# Tuning an antibody interface against a spider RNase H domain

The target was an RNase H type-1 domain-containing protein from Araneidae.

Target sequence: MEIYTDGSAMDGRYGSGLVVLYYGQKIHSEMRRLEDYASVYQAELVAIHMALTWSLSLKEVTSINLYSDSRSALQALADPSNTSELVLEVKRIRELEIARRLVFLHWVKAHVGYLGNELADESAKEATKLNNVGGTWKKPRSRISKT

Starting antibody Fv, numbered sequentially along each chain: VH: QVQLQESGPGLVAPSQSLSITCTVSGFSLTYNSVNWVRQPPGKGLEWLGMIHASGSTSYNSALKSRLSISKDNSKSQVFLKMNSLHTDDTARYYCARTEKQSIDYWGQGTTVTVSS VL: DIVLTQSPASLSASVGETVTITCRASGNVINFLAWYQQKQGKSPQLLVYYANRLADGVPSRFSGSGSGTQYSLKINSLQPDDFGSYYCQHTIDGYTFGGGTKLEIK

Folding the sequences together gives this model.
């Protein structure tokens, strides 16, 4: 089972998207608009969090392969010293998944023909067009520190 | 034990909005998704949409322009709003939990009649 | 959107008989198909998930089968409590119910 995640920014709006493929067929997708003070980095992490949260509903799956085109998001998750609130939240949900099954996080190059990544990119872009923000997240530290 | 309970207005006039609250217990909205399903009198089940554990939403494409689903995790509540009601929207409305890619627990449903 | 077609729309049978209800999908649902029972005036209840797995507490006289676009629910040795309506549902990117099958006592 393969899960593709992406974050996007369009016209000052931010969106997170995910697509789940099983035997090449899309079986699930989610999209979520973030607050206008978010970042693409944050949108990428939220997309990974959404994917891992969804996969908790799976019982009969022994391994999950999650794909992101964000090196910075994947590096943040691999860094044991990264204690930002969003990164810690994604790490917490990942620990719940690891207790149940094998979880693999993969980097993929953006825009090189991976169907799942293209679908996740489209989902993240559509999320920027939603009228409602799908919950609240704290301002990114980079935006807070600009004063 | 898992429970879901719908609370709605009963009678609503055409062109107005419908609001229904689903109160859940025995599970967390942080980790579980909730569906909305309706059933017109003497007819079959129609999926309206769902709110995922993440807070993202999915909607029936035919009804998407009139629907809004939201939740409050701390109050264990899920909300359905439907705009521009017609008499054809008369139905029993259910909220129901997703588990194992299926709907494993259903509320009792609440009947909504759209009539002038 | 994947459309589900149930057949038959209604069925009369006697206690002790075996019946089969079918659900045809307009596209491959790769076993993401569930079956529900709804008794008169009650909420639906899950019978089968992932095409062939029984939900907790469901009697073994119920069984699901199929793959691809063709799925079936079989009820062996009908009991009085089994009469009601039955719905299939796929869970492929959005949820869709079949039109239902009403199972009536003969």

All structures and binding effects described here were predicted by computation, not measured.

## CDR-H2 and the light-chain aromatics

The first mutant combined heavy-chain serine 56 to alanine, light-chain tyrosine 50 to phenylalanine and light-chain aspartate 93 to glycine. The serine had hydrogen-bonded to target Glu30, and the tyrosine had grazed target Tyr22. The aspartate had formed a salt bridge with target Lys26 and hydrogen bonds with target Ser29 and the Ile27 backbone.

In predicted binding, the advantage went by a wide margin to the starting design, which remained the incumbent. The mutant could not be placed reliably on the target. Lost polar contacts were a plausible cause, though no single mutation could be blamed.

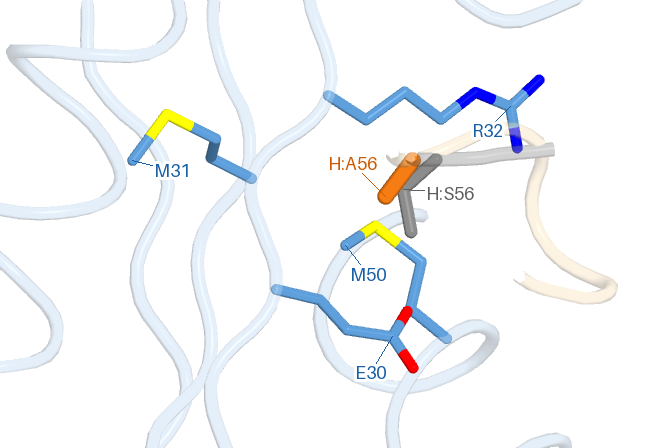
Heavy-chain serine 56 to alanine, with the old side chain gray, the new one orange, and target Glu30, Met31, Arg32 and Met50 blue. Dashes in these pictures mark polar contacts in a single prediction; the text follows the consensus of the predictions, so the two can differ.

Next, heavy-chain serine 56 to tryptophan replaced only that partner of target Glu30. Following this mutation, the antibody was predicted to bind far less tightly. Its position became uncertain, perhaps because an indole was too bulky for a site suited to a small hydroxyl.

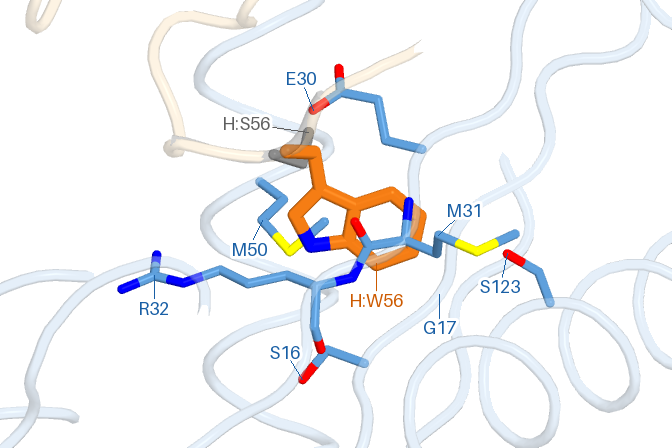
Heavy-chain serine 56 to tryptophan, overlaid on the earlier pose near target Glu30, Met31, Arg32 and Met50.

Light-chain phenylalanine 32 to tyrosine added a hydroxyl to a ring that had rested against target Tyr22 and Ile27. This mutant's interface was computed to bind much worse. No dependable arrangement emerged, but the hydroxyl may have been costly to bury among hydrophobic neighbors.

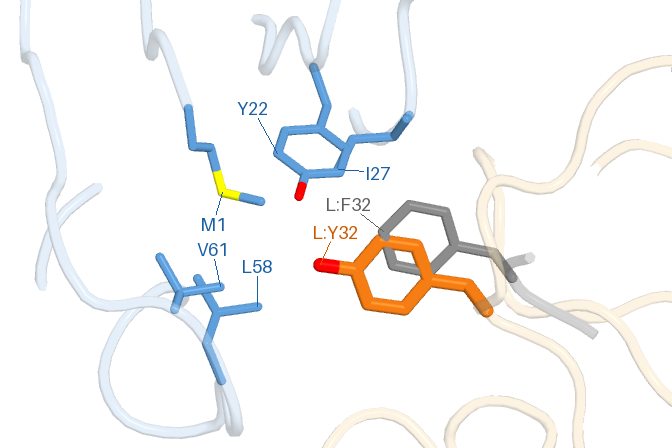
Light-chain phenylalanine 32 to tyrosine, near target Tyr22, Ile27 and Leu58.

Light-chain phenylalanine 32 to threonine removed the same ring altogether. The prediction strongly favored the incumbent, and again the mutant had no clear placement. Together with the tyrosine result, this suggested that the patch required a side chain both large and nonpolar.

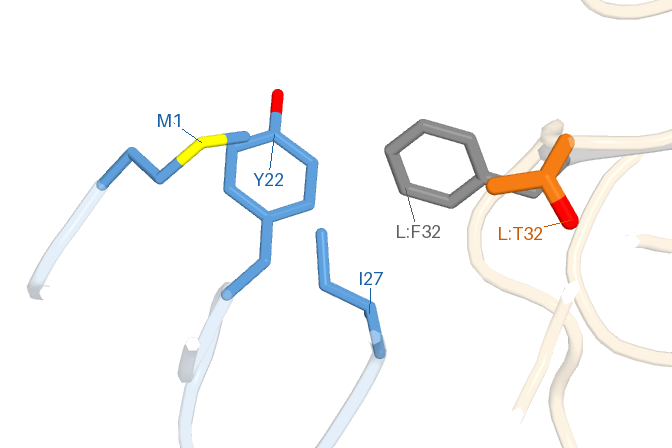
Light-chain phenylalanine 32 to threonine, overlaid on the earlier pose near target Met1, Tyr22 and Ile27.

Heavy-chain serine 54 to tyrosine enlarged a residue that had touched target Met50 and hydrogen-bonded to target Glu30 and, through its backbone, Arg32. After this change, the antibody was expected to bind less tightly. The modelled complex was unreliable, so crowding and loss of the serine's hydrogen bond were only possible explanations.

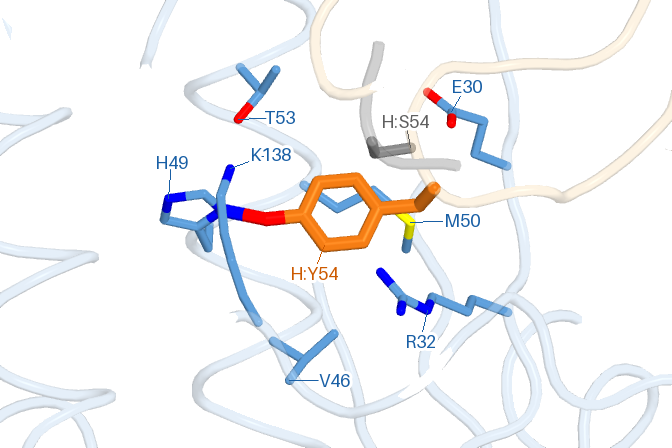
Heavy-chain serine 54 to tyrosine, near target Glu30, Arg32 and Met50.

## The CDR3 loops and their neighbors

The next mutant carried heavy-chain tyrosine 31 to arginine, heavy-chain lysine 100 to methionine and light-chain isoleucine 92 to leucine. The tyrosine had contacted target Leu56 and Leu96, and the isoleucine target Ile27. The lysine had shared a backbone hydrogen bond with target Ser57 while lying against the like-charged target Lys59.

The resulting interface was predicted to bind worse. Heavy-chain Met100 kept the backbone bond and touched target Leu58 and Lys59, while light-chain Leu92 still met target Ile27. Heavy-chain Arg31, however, lost the leucine contacts and sat near target Arg100. Lost packing and new repulsion may have outweighed any relief from removing the lysine's charge.

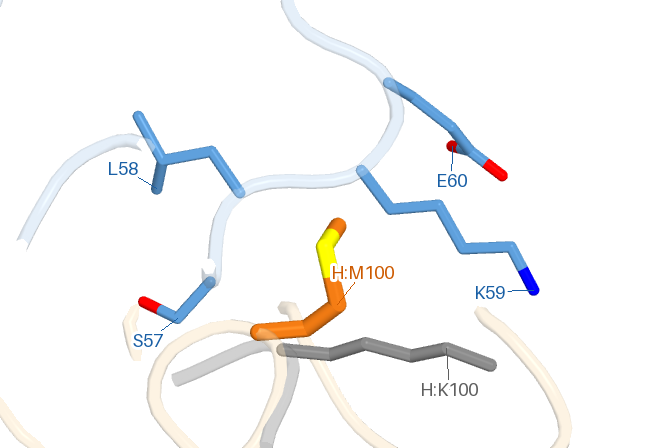
Heavy-chain lysine 100 to methionine, near target Ser57, Leu58, Lys59 and Glu60.

Light-chain threonine 91 to serine trimmed a methyl group from a residue that had only brushed target Ile27. The predicted advantage went to the mutant, which became the incumbent. The serine's contact remained faint, but heavy-chain Gln101 gained contact with target Leu58 as heavy-chain Tyr31 lost target Leu56. The loops may have settled differently, although the contacts offered no clear explanation.

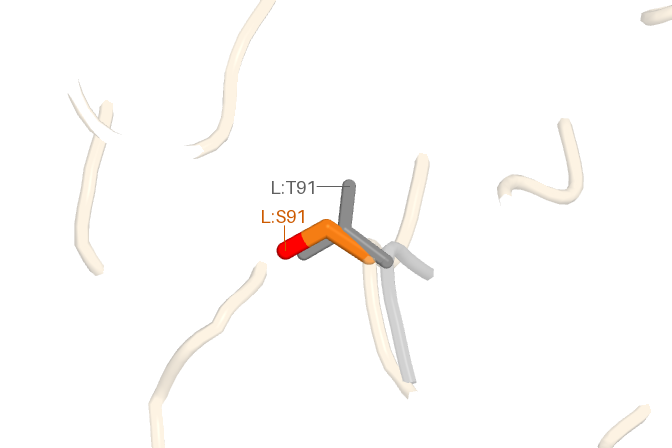
Light-chain threonine 91 to serine, with no target residue close enough to draw.

Three light-chain mutations followed together: tyrosine 50 to arginine, isoleucine 92 to leucine and aspartate 93 to glycine. In the incumbent, the tyrosine lay against target Glu60 and the isoleucine against target Ile27, while the aspartate held target Lys26 and the Ile27 backbone.

With these changes, the antibody was computed to bind less tightly. Light-chain Leu92 preserved its contact, but light-chain Arg50 and Gly93 merely skimmed target Tyr22 and Ile27, respectively. Heavy-chain Gln101 also lost target Trp54 and Leu58. Glycine's flexibility and the missing salt bridge probably contributed, though that mutation was not tested alone.

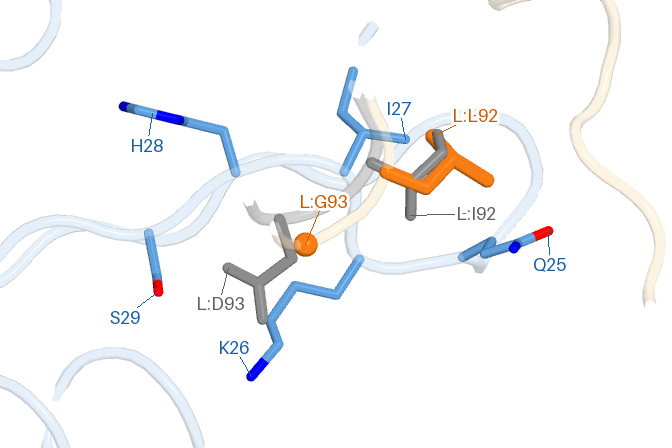
Light-chain aspartate 93 to glycine and isoleucine 92 to leucine, beside target Gln25 through Ser29.

Another mutant joined heavy-chain serine 54 to glycine and serine 56 to threonine with light-chain aspartate 93 to asparagine. Both serines had hydrogen-bonded to target Glu30, and the aspartate had paired with target Lys26. This interface was predicted to bind far worse, and its geometry was uncertain. Deleting a hydroxyl, adding a branch and neutralizing a charge may together have disturbed both polar sites.

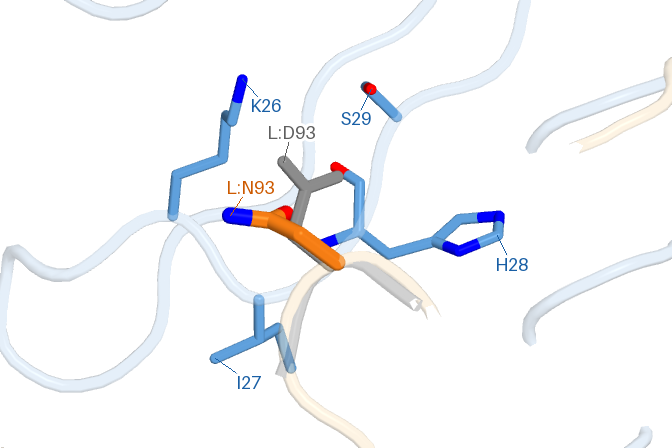
Light-chain aspartate 93 to asparagine, overlaid on the earlier pose beside target Lys26 through Ser29.

## The rim of the interface

Heavy-chain serine 33 to threonine came with light-chain arginine 53 to asparagine and light-chain glycine 94 to valine. Only the arginine had made a steady contact, a salt bridge with target Glu60.

Against the incumbent, the mutant had the advantage in predicted binding, and all three mutations were carried forward. Light-chain Asn53 hardly reached target Glu60, and the other new residues had no lasting contacts. Heavy-chain Ser56 traded its hydrogen bond with target Glu30 for one with the target Met31 backbone, and light-chain Asp93 gained one with the target Ser29 backbone. The benefit may therefore have come partly from altered loop shapes.

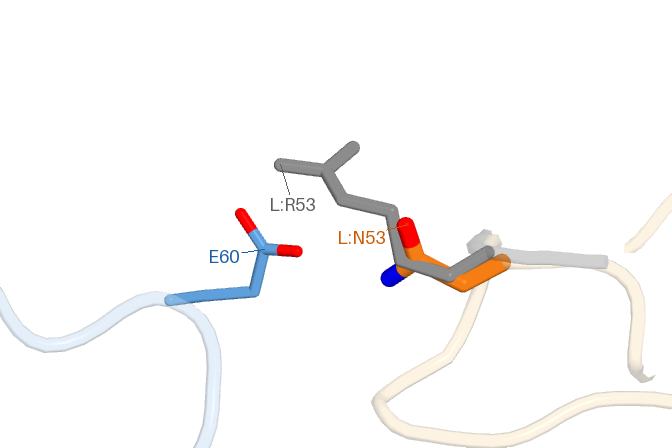
Light-chain arginine 53 to asparagine, near target Glu60.

Heavy-chain alanine 53 to serine added a hydroxyl to a residue in marginal contact with target Thr53. Following this mutation, the antibody was expected to bind less tightly. The local contact stayed marginal, while heavy-chain Tyr31 lost its packing against target Ile93. The hydroxyl apparently found no target partner and may have nudged the neighboring loop.

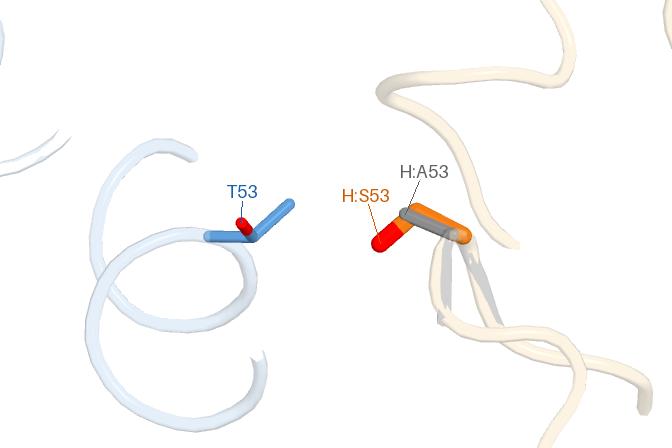
Heavy-chain alanine 53 to serine, near target Thr53.

Heavy-chain isoleucine 103 to leucine altered a CDR-H3 residue with no persistent target contact. The interface was computed to bind better, making this mutant the incumbent. The leucine made no steady contact either, but the charge of heavy-chain Lys100 no longer sat close to that of target Lys59. A shift in the loop may have eased their repulsion.

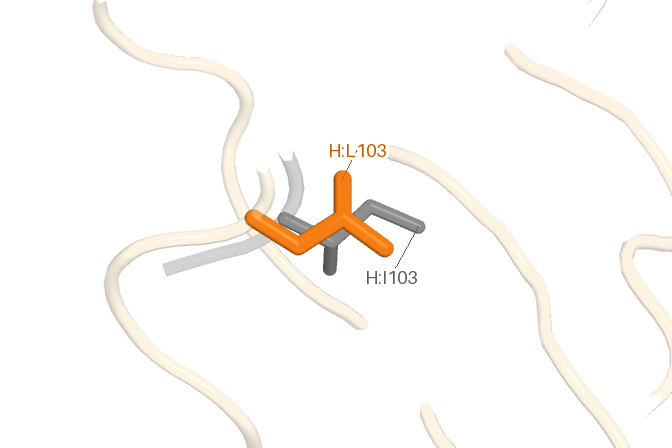
Heavy-chain isoleucine 103 to leucine, with no target residue near enough to show.

Light-chain asparagine 53 to arginine restored the original residue where the asparagine had by then formed a hydrogen bond with target Lys59. The predicted advantage lay with the incumbent. The salt bridge with target Glu60 nevertheless returned, as did light-chain Tyr50's contact with that glutamate. This reversal isolated a preference for asparagine in this background, possibly because the ion pair did not repay the cost of ordering and desolvating arginine.

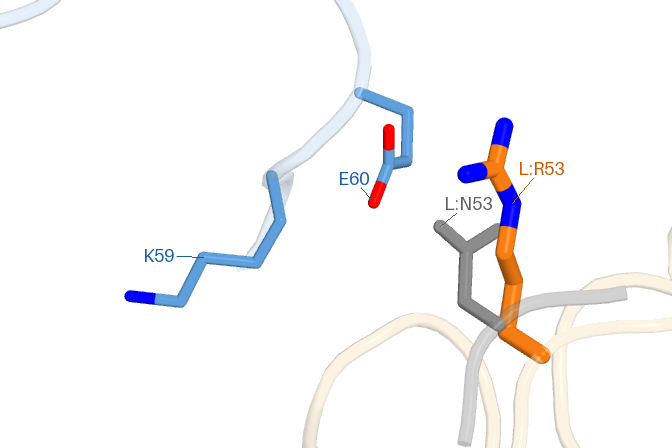
Light-chain asparagine 53 to arginine, near target Lys59 and Glu60.

## Contacts across both chains

Heavy-chain serine 56 to glycine and lysine 100 to arginine were combined with light-chain phenylalanine 32 to tyrosine. On the target, the serine had engaged Glu30 and Met31, the lysine Ser57 and Lys59, and the phenylalanine Tyr22 and Ile27.

After these mutations, the antibody was predicted to bind far less tightly. It shifted on the target, leaving heavy-chain Gly56 with glancing contacts and heavy-chain Arg100 and light-chain Tyr32 without steady ones. New hydrogen bonds between heavy-chain Thr57 and target Met31 apparently did not compensate. The tyrosine was a likely contributor, given its large predicted cost alone.

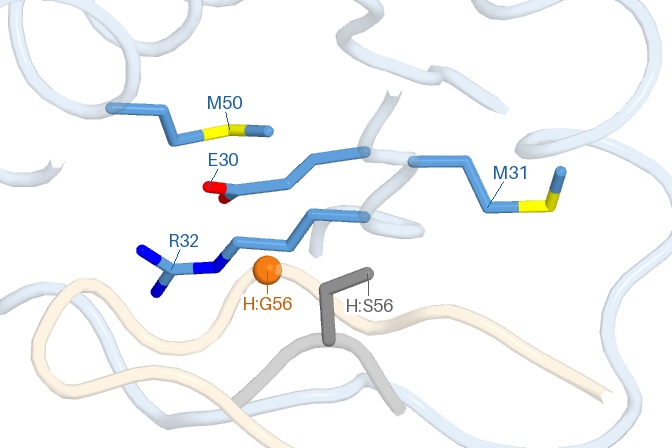
Heavy-chain serine 56 to glycine, near target Glu30, Met31, Arg32 and Met50.

## The whole interface

The best design carried heavy-chain Thr33 and Leu103 with light-chain Asn53, Ser91 and Val94. It was predicted to bind far better than the starting antibody, with a confidently modelled interface.

Final sequence: VH: QVQLQESGPGLVAPSQSLSITCTVSGFSLTYNTVNWVRQPPGKGLEWLGMIHASGSTSYNSALKSRLSISKDNSKSQVFLKMNSLHTDDTARYYCARTEKQSLDYWGQGTTVTVSS VL: DIVLTQSPASLSASVGETVTITCRASGNVINFLAWYQQKQGKSPQLLVYYANNLADGVPSRFSGSGSGTQYSLKINSLQPDDFGSYYCQHSIDVYTFGGGTKLEIK

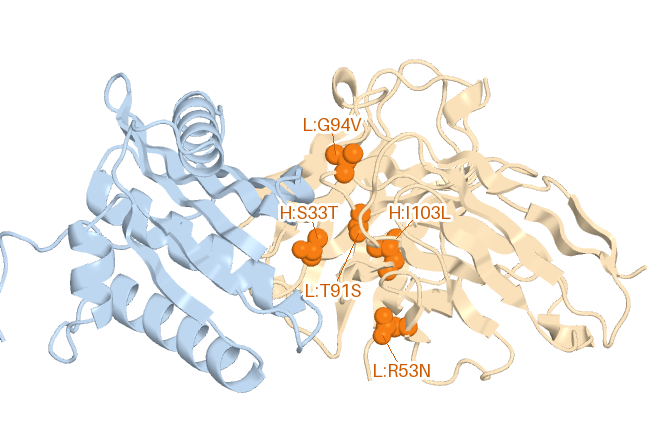
The final complex, with the target pale blue, the antibody pale orange and the side chains that differ from the start as orange spheres.

The predictions favored a binder with nonpolar side chains over target Tyr22 and Ile27, supplied here by light-chain Ile30, Phe32 and Ile92. Beside that patch, they favored keeping the acidic light-chain Asp93 for target Lys26 and Ser29, and the small hydroxyls of heavy-chain Ser54 and Ser56 for target Glu30 and Met31. Heavy-chain Tyr31 provided an aromatic contact with target Leu56 and Ile93, heavy-chain His52 rested against target His28 and Glu30, and heavy-chain Lys100 held the target Ser57 backbone.

Near target Lys59 and Glu60, the predictions preferred neutral light-chain Asn53 to arginine. They disfavored bulky rings at heavy-chain positions 54 and 56, polar replacements for light-chain Phe32, serine at heavy-chain position 53, and every combination that removed light-chain Asp93. The predicted gains came from changes around and behind the central contacts, with the central residues left intact.